Mutating an antibody against a cysteine-rich CWC family protein

The target is a cysteine-rich CWC family protein from Bacteroides, possibly a single domain of it. The binder is an antibody Fv, made of heavy and light variable domains.

Target sequence: MLLRKEFFNVKCDCCGCIADECMWHKTEEGARCEVRKRGWLIRIDKAYCPECWDFDGNDNLIIKKENDNER

Starting antibody: VH: QVQLQESGPGLVEPSGTLSLTCAVSGGSIDELDLLTWVRQTPGTGLEWIGEIFYDGKTNYNPSLKSRVTISVDKSKNQFSLKLSSVIAADTAAYYCARIILGPEKKGYWGQGTLVTVSS VL: DIQMTQSPSSLSASVGDRVSITCRASQNVYKAVNWYQQKPGKAPKLLINAATNLQSGVPSRVSGSGSGTDFTLTISSLQSEDFATYYCQQDYNNQVTFGQGTKVEIK

The predicted pose of the binder on its target:
């Protein structure tokens, strides 16, 4: 008997890392909730791991790796 | 500096609704905020009531979920707790907290307010 | 529900002692455990997030370890300001649960 289930995780749109390969969620909301609690930045269509975003000295959001080739 | 202050009636009749507001000062509620209510009694210790994200997503303690509503009013820089159908066991100190989600987590807590359910 | 069982419920210690407080989760919570300190009449204060990450302003004698189901808070050389009640808390996914607390008292 074959079974099919969907599980959800989050991938960084900057570095490509996956939040936790052992921590897959039954719902999209569960995955988003967990990674937000782990310091990920979640946007409408993008996600950034804690290593790829931060605040500058004026509390503005900075995406660290997106600036390498365009600036 | 960020500060949180709970407010609301300190005395609630049984079967009534406990209603508290947490006012946030020193910074605006924004997309990185996780806004939380916790209560405490000497007999039960700390008990998480629930949380609300800036986008309105809520998570509630399963044992309280049928009676709890947490909401945020961004224009007033406040968030609130309503607990319906209260009983004596709901007598507790109630705390609000603001957790700023980021690479380094930051937490800010109100000083707490005692709510007594009269018999 | 994820339960957090904290041990011991209380302990007596002297300044300079090494103390350890343990917390066991009823299921795998990965590293989603925080530690709080609370003094009488005060709100809880976050000491450690994600099992091991020390909060800014918390002295280095305080440390956390563990993952999965078993977690430990250690104070390597107890100071007078460390006499308080300590709580572990899991915040995995859509649930948050506190341990019952450990009261650290002066001997």
């Amino acid at each position: 008997m074959l079974l099919r289930k969907e599980f959800f995780n989050v991938k960084c749109d900057c570095c490509g890392c996956i939040a936790d390969e052992c921590m897959w969620h039954k719902t999209e909301e569960g995955a988003r909730c967990e990674v937000r609690k782990r310091g990920w930045l979640i946007r409408i269509d993008k996600a950034y791991c804690p290593e790829c975003w931060d605040f500058d000295g004026n509390d503005n959001l900075i995406i660290k790796k997106e600036n390498d080739n365009e600036r | 500096q960020v500060q949180l202050q709970e407010s609301g009636p300190g005395l609630v009749e049984p079967s009534g609704t406990l209603s508290l507001t947490c006012a946030v000062s020193g910074g605006s509620i924004d997309e990185l905020d996780l806004l939380t209510w916790v209560r405490q009694t000497p007999g039960t210790g700390l008990e998480w009531i629930g949380e609300i994200f800036y986008d309105g997503k809520t998570n509630y303690n399963p044992s309280l979920k049928s009676r709890v509503t947490i909401s945020v009013d961004k224009s007033k820089n406040q968030f609130s707790l309503k607990l319906s159908s209260v009983i004596a066991a709901d007598t507790a100190a109630y705390y609000c907290a603001r957790i700023i989600l980021g690479p380094e987590k930051k937490g800010y807590w109100g000083q707490g307010t005692l709510v007594t359910v009269s018999s | 529900d994820i339960q957090m069982t904290q041990s011991p419920s209380s302990l007596s210690a002297s300044v300079g002692d090494r103390v350890s407080i343990t917390c066991r989760a009823s299921q795998n919570v990965y590293k989603a455990v925080n530690w709080y300190q609370q003094k009488p009449g005060k709100a809880p204060k976050l000491l450690i997030n994600a099992a091991t990450n020390l909060q800014s302003g918390v002295p280095s004698r305080v440390s956390g370890s563990g993952s999965g189901t078993d977690f430990t808070l250690t104070i390597s050389s107890l100071q007078s300001e460390d006499f308080a009640t300590y709580y572990c808390q899991q915040d995995y996914n859509n649930q948050v649960t506190f341990g019952q607390g450990t009261k650290v008292e002066i001997k």

The target's site includes a helical stretch with Glu29, Cys33, Glu34, Arg36, Lys37 and Arg38, strand residues such as Trp53, Asp54, Phe55 and Asp59, and loop residues such as Met23, Arg43 and Pro50.

Every structure and outcome here is computed, and none comes from an assay. Antibody residues are labelled heavy or light and numbered sequentially along each chain. Each mutant is compared with the parent sequence, meaning the best design so far.

1. Q: Light Asn93, in CDR-L3, makes backbone hydrogen bonds with target Glu34 and Lys37. Would light p.Asn93Thr be expected to raise or lower binding? A: Lower it sharply, by prediction. The mutant cannot be placed reliably on the target. Threonine branches close to the backbone, so it may disturb the loop shape those bonds require.

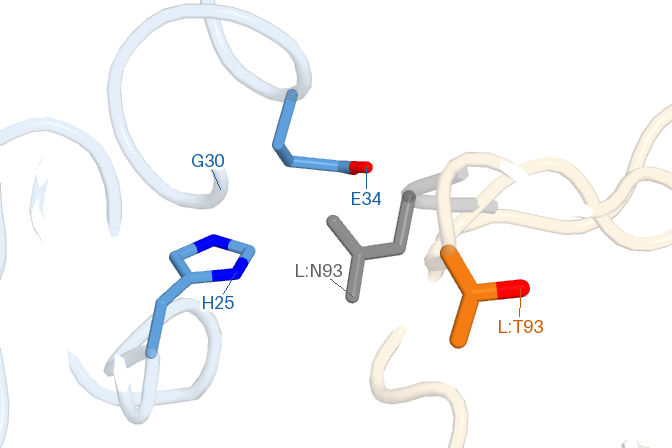
Light p.Asn93Thr beside target His25, Gly30 and Glu34, with the old side chain gray, the new one orange and target residues blue. Here and below, any dashes link polar atoms that lie close in one sampled model; the text goes by what most predictions agree on, which may be fewer bonds.

2. Q: Heavy Phe53, in CDR-H2, rests against target Cys33, Arg36 and Lys37. Does heavy p.Phe53Leu weaken predicted binding? A: Yes, it does, and no dependable pose emerges. Leucine is also hydrophobic, but probably covers the long arginine and lysine stems less well than a flat ring.

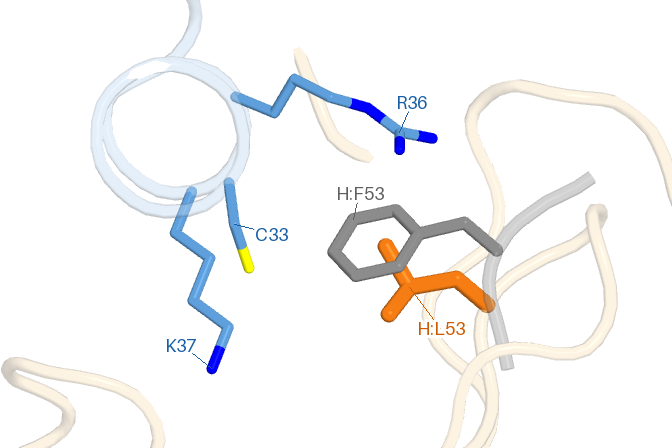
Heavy p.Phe53Leu with target Cys33, Arg36 and Lys37.

3. Q: Heavy Glu31, in CDR-H1, only grazes target Arg36 and Arg43. Is the antibody predicted to be a worse binder after heavy p.Glu31Leu? A: Yes, it is modelled to bind worse, with an uncertain placement. Charges attract over a distance, so even a loosely touching glutamate may help near these arginines.

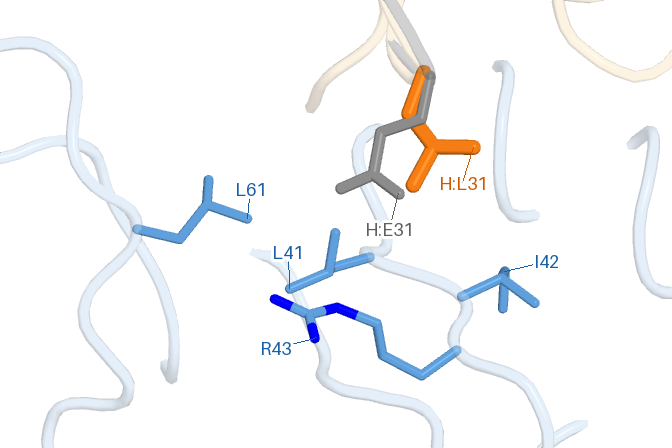
Heavy p.Glu31Leu overlaid on the parent's pose, near target Leu41, Ile42, Arg43 and Leu61.

4. Q: Heavy Leu32 touches target Trp53 and Phe55, and heavy Pro103, in CDR-H3, touches target Pro50 and Trp53. Light Asn93 bonds to the target helix, while light Asn94 brushes target Cys33. What is the call on heavy p.Leu32Ile + heavy p.Pro103Trp + light p.Asn93Thr + light p.Asn94Val: keep, cut or indifferent? A: Cut; predicted binding worsens greatly, with no trustworthy pose. The threonine is damaging on its own, so this says little about the other mutations.

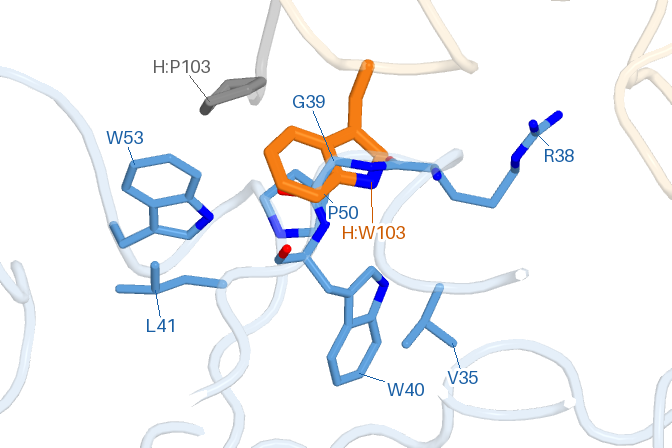
Heavy p.Pro103Trp overlaid on the parent's pose, near target Arg38, Trp40, Pro50 and Trp53.

5. Q: Heavy Pro103 sits against target Pro50 and Trp53. Is heavy p.Pro103Leu alone predicted to be affinity-enhancing, affinity-reducing or neutral? A: Strongly affinity-reducing in the model, which finds no settled arrangement. Proline restricts the backbone and offers a compact ring for packing, and both may matter here.

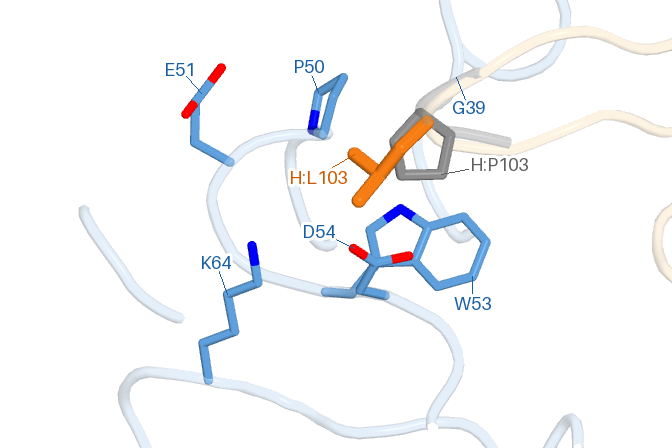
Heavy p.Pro103Leu overlaid on the parent's pose, near target Pro50, Trp53 and Asp54.

6. Q: Heavy Leu32 meets target Trp53 and Phe55, heavy Glu51 forms a salt bridge with target Lys37, and heavy Phe53 covers the helix. Light Tyr92 touches target Met23 and Glu34. Would I regret ordering heavy p.Leu32Val + heavy p.Glu51Ala + heavy p.Phe53Tyr + light p.Tyr92Trp? A: Probably; computed binding gets far worse, and the pose is unreliable. Alanine cannot pair with lysine, a plausible cost, though no mutation is isolated.

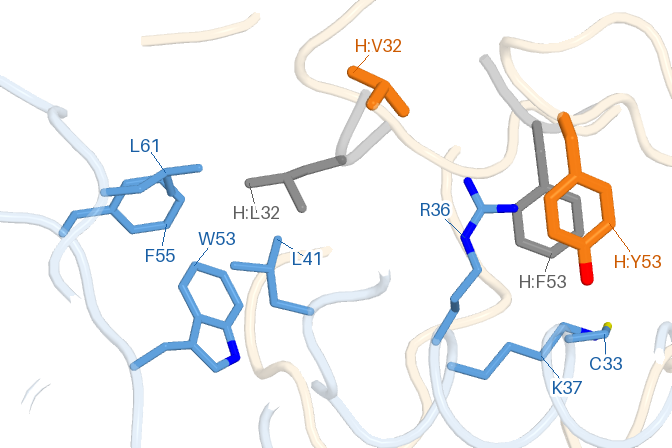
Heavy p.Phe53Tyr and heavy p.Leu32Val overlaid on the parent's pose, near target Cys33, Arg36, Lys37, Trp53 and Phe55.

7. Q: Heavy Leu34 and heavy Glu51 both engage target Lys37, and heavy Pro103 meets target Pro50 and Trp53. Light Tyr30, in CDR-L1, touches target Cys22 and Met23 and hydrogen-bonds to the former's backbone. Should heavy p.Leu34Asp + heavy p.Glu51Asp + heavy p.Pro103Tyr + light p.Tyr30Phe raise or lower predicted binding? A: Lower it greatly, leaving no credible pose. Losing the proline may be enough, and the aspartates might also fit poorly around the lysine.

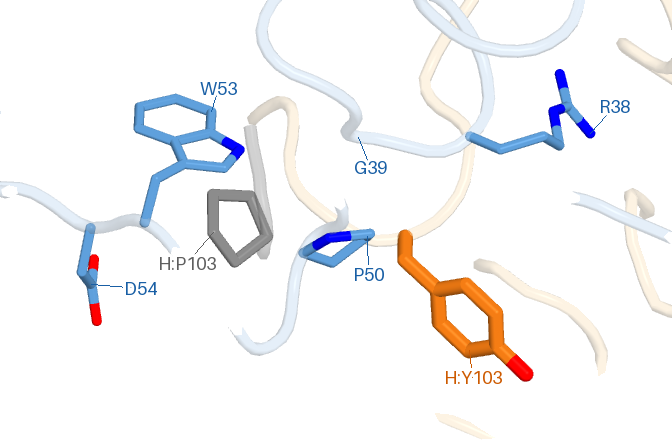
Heavy p.Pro103Tyr overlaid on the parent's pose, near target Arg38, Pro50, Trp53 and Asp54.

8. Q: Light Tyr92, in CDR-L3, lies against target Met23 and Glu34. Does light p.Tyr92Leu weaken modelled binding? A: No, it is predicted to strengthen it, and this mutant becomes the parent sequence. Leucine keeps the methionine contact but leaves the glutamate, while heavy Pro103 now also touches target Asp54. A wholly nonpolar side chain may suit this spot better than one bearing a hydroxyl.

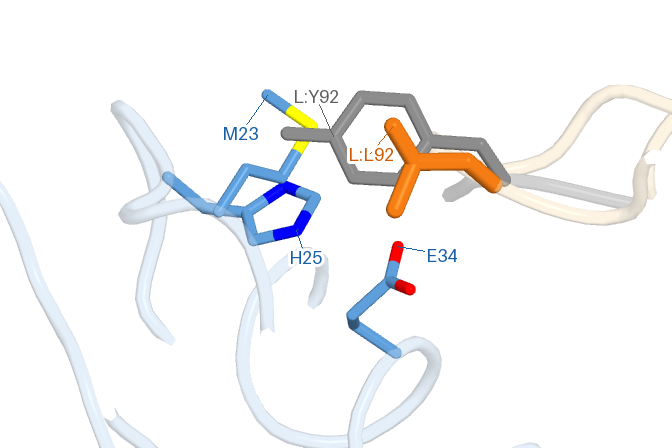
Light p.Tyr92Leu with target Met23, His25 and Glu34.

9. Q: Heavy Phe53 covers the helix, heavy Leu101 touches target Arg36, and heavy Pro103 meets target Pro50, Trp53 and Asp54. Light Asp91 holds target Arg38 through a salt bridge and a backbone hydrogen bond. Is heavy p.Phe53Tyr + heavy p.Leu101Asp + heavy p.Pro103Trp + light p.Asp91Tyr predicted to make a worse binder? A: Yes, far worse, with no convincing placement. Removing the proline and the arginine's acidic partner could each contribute, but their effects cannot be separated.

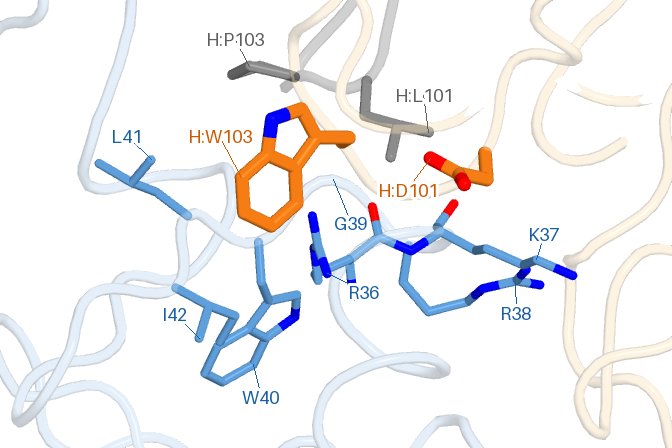
Heavy p.Pro103Trp and heavy p.Leu101Asp overlaid on the parent's pose, near target Arg36, Lys37, Arg38 and Trp40.

10. Q: Heavy Lys57, in CDR-H2, leans on target Glu29 and Cys33. What is the call on heavy p.Lys57Ile: keep, cut or indifferent? A: Keep; predicted binding improves, giving a new parent sequence. Isoleucine touches the same residues, and light Asn94 gains a hydrogen bond to the backbone of target Gly30. The lysine shows no salt bridge despite the nearby glutamate, so this position probably contributes through nonpolar packing.

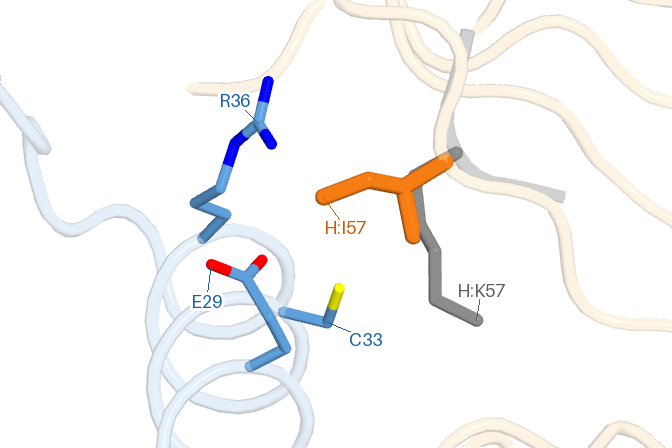
Heavy p.Lys57Ile with target Glu29, Cys33 and Arg36.

11. Q: Light Asp91 has a salt bridge and a backbone hydrogen bond with target Arg38. Is light p.Asp91Glu computed to be affinity-enhancing, affinity-reducing or neutral? A: Roughly neutral, so the parent stays. Glutamate preserves both interactions and adds packing against the arginine. The charge seems to matter more than the exact length.

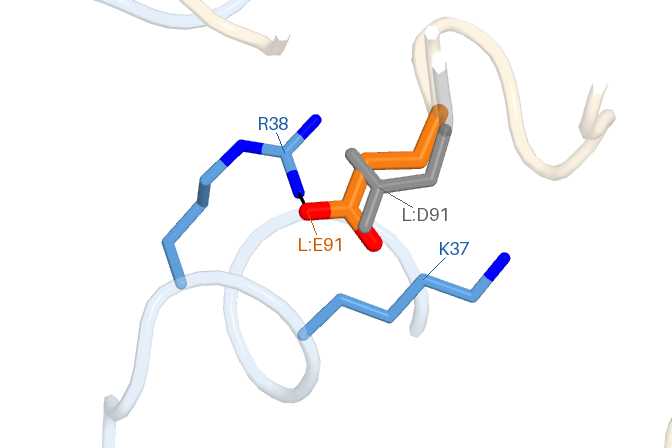
Light p.Asp91Glu with target Lys37 and Arg38.

12. Q: Heavy Ile29 and heavy Leu35 make no lasting target contact. Light Leu92 touches target Met23, and light Asn94 bonds to target Gly30. Would I regret ordering heavy p.Ile29Leu + heavy p.Leu35Trp + light p.Leu92Tyr + light p.Asn94Gly? A: Probably; predicted binding gets worse. The tyrosine touches target Met23 and Glu34, while the glycine loses the bond and only skims Glu34. Light Asn93 trades packing on target Met23 for a hydrogen bond to target His25. Undoing the earlier leucine gain may contribute, as may changes inside the heavy domain, where both new residues stay off the target.

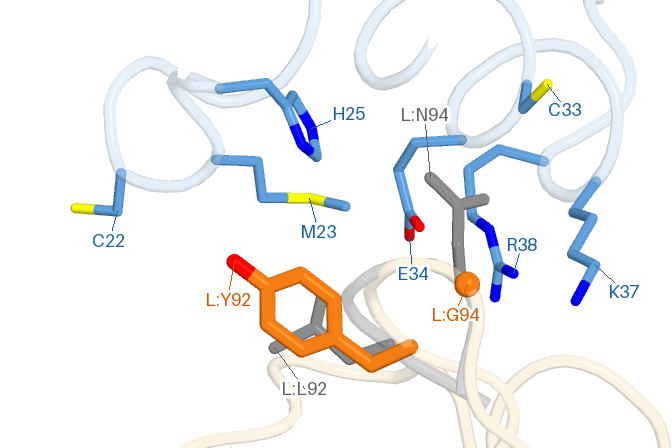
Light p.Leu92Tyr and light p.Asn94Gly with target Met23, His25, Cys33 and Glu34.

13. Q: Heavy Leu32 touches target Trp53 and Phe55. In CDR-H3, heavy Lys105 bonds to the backbone of target Lys37, while heavy Glu104 and heavy Lys106 have no stable contact. Would heavy p.Leu32Asn + heavy p.Glu104Arg + heavy p.Lys105Arg + heavy p.Lys106Arg be expected to raise or lower binding? A: Raise it, by prediction, making this the parent sequence. Heavy Arg104 forms a salt bridge with target Asp54, and heavy Arg106 with target Asp59. Heavy Arg105 keeps the backbone bond, though it sits near the like charge of target Arg38. Heavy Asn32 retains only target Phe55, which heavy Ile100 now also touches. Pairing with the acidic strands is a likely explanation, but credit belongs to the whole set.

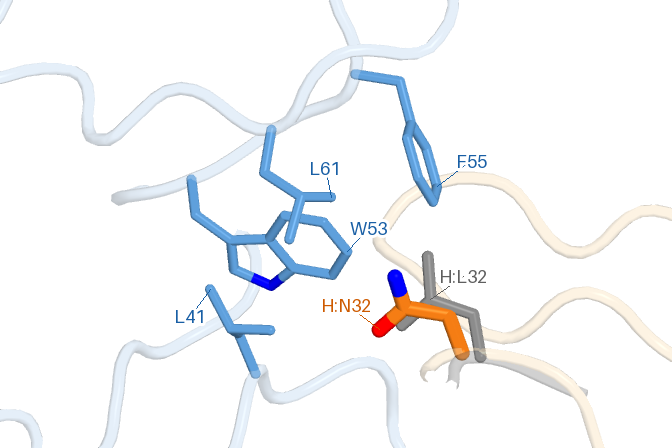
Heavy p.Leu32Asn with target Leu41, Trp53, Phe55 and Leu61.

14. Q: Heavy Ile57 touches target Glu29 and Cys33, heavy Arg106 pairs with target Asp59, heavy Gly107 makes no steady contact, and light Leu92 meets target Met23. Does heavy p.Ile57Phe + heavy p.Arg106Ser + heavy p.Gly107Asp + light p.Leu92Tyr weaken predicted binding? A: Yes, it does. The phenylalanine keeps isoleucine's contacts, and the tyrosine adds packing on target Glu34 and a bond to the Met23 backbone. However, neither the serine nor the aspartate engages the target. Heavy Arg105 loses its backbone bond along with its closeness to target Arg38, and heavy Asp55 approaches the like charge of target Glu29. The weaker CDR-H3 contacts may outweigh the additions.

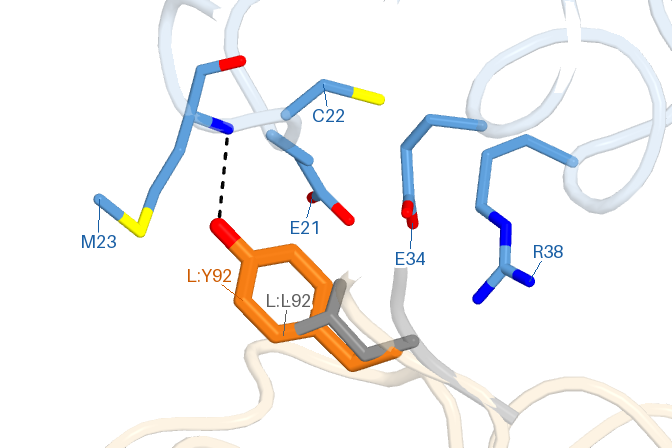
Light p.Leu92Tyr with target Glu21, Cys22, Met23, Glu34 and Arg38.

15. Q: In the current parent, light Tyr30 packs against target Glu21, Cys22 and Met23, without its original hydrogen bond. Is the antibody predicted to bind worse after light p.Tyr30Phe? A: No, about the same, and the parent stays. Phenylalanine keeps these contacts, suggesting that the ring does the work.

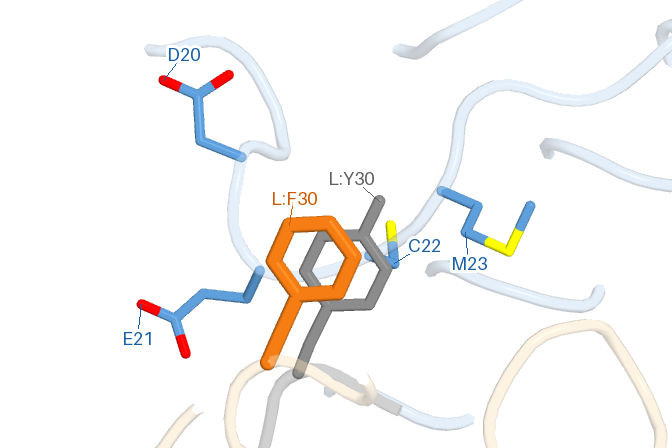
Light p.Tyr30Phe with target Asp20, Glu21, Cys22 and Met23.

16. Q: Light Leu92 rests on target Met23. What is the call on light p.Leu92Phe: keep, cut or indifferent? A: Indifferent; predicted binding is about flat, so leucine remains. Phenylalanine touches target Glu34 instead of Met23. A ring is apparently tolerated, which hints that tyrosine's drawback is its hydroxyl, although the contacts do not show why.

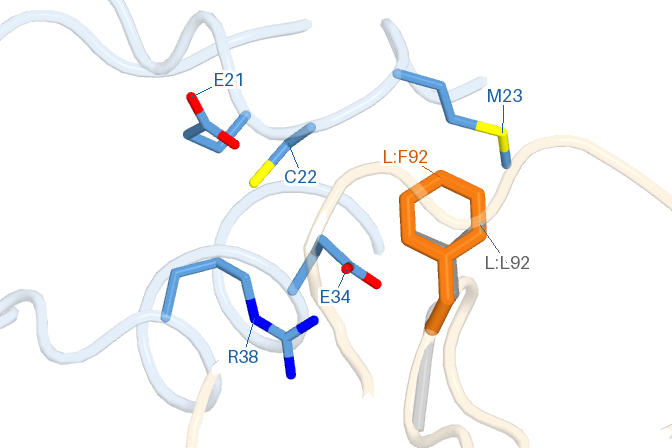
Light p.Leu92Phe with target Glu21, Cys22, Met23, Glu34 and Arg38.

17. Q: Heavy Asn32 touches target Phe55, heavy Leu101 touches target Arg36, and heavy Arg106 pairs with target Asp59. Light Thr52, in CDR-L2, has no lasting contact. Is heavy p.Asn32Leu + heavy p.Leu101Asn + heavy p.Arg106Ser + light p.Thr52Ser predicted to be affinity-enhancing, affinity-reducing or neutral? A: Affinity-reducing in the model. The leucine regains target Trp53, and the asparagine bonds to the target Arg36 backbone while touching Arg36 and Lys37. Neither serine engages the target. Heavy Ile100 leaves target Phe55, and heavy Pro103 leaves target Pro50. The Asp59 salt bridge disappears again, making its loss a plausible but unisolated cause.

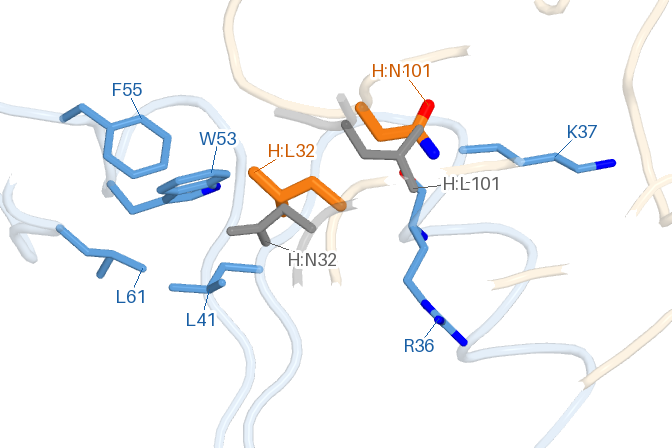
Heavy p.Leu101Asn and heavy p.Asn32Leu with target Arg36, Lys37, Trp53 and Phe55.

The best design is mutant 13, carrying light p.Tyr92Leu + heavy p.Lys57Ile + heavy p.Leu32Asn + heavy p.Glu104Arg + heavy p.Lys105Arg + heavy p.Lys106Arg. It is predicted to bind far better than the start, with a confidently modelled interface.

Final antibody: VH: QVQLQESGPGLVEPSGTLSLTCAVSGGSIDENDLLTWVRQTPGTGLEWIGEIFYDGITNYNPSLKSRVTISVDKSKNQFSLKLSSVIAADTAAYYCARIILGPRRRGYWGQGTLVTVSS VL: DIQMTQSPSSLSASVGDRVSITCRASQNVYKAVNWYQQKPGKAPKLLINAATNLQSGVPSRVSGSGSGTDFTLTISSLQSEDFATYYCQQDLNNQVTFGQGTKVEIK

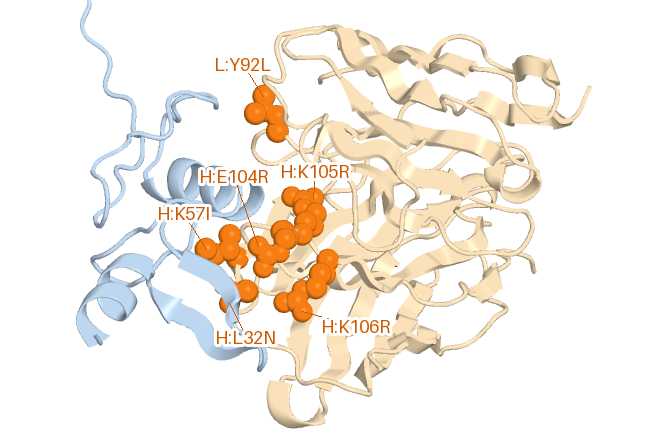
The final complex, with the target pale blue, the antibody pale orange and side chains that differ from the start as orange spheres.

The predictions favor acidic partners for the target's basic residues: heavy Glu51 for Lys37, heavy Asp55 for Arg36, aspartate or glutamate at light 91 for Arg38, and heavy Glu31, which forms a salt bridge with Arg43 in the final model. Opposite target Asp54 and Asp59 they favor arginines at heavy 104 and 106, though these are only tested in combination.

For packing, they favor phenylalanine at heavy 53 and isoleucine at heavy 57 against the helix, and proline at heavy 103 against target Pro50 and Trp53. Near target Met23, light 30 takes tyrosine or phenylalanine and light 92 takes leucine or phenylalanine, while light 93 is best left as asparagine.

They argue against replacing heavy Pro103, putting threonine at light 93 or leucine at heavy 31 or 53, and restoring tyrosine at light 92. New contacts elsewhere are not predicted to rescue the mutants that give up the salt bridge to target Asp59.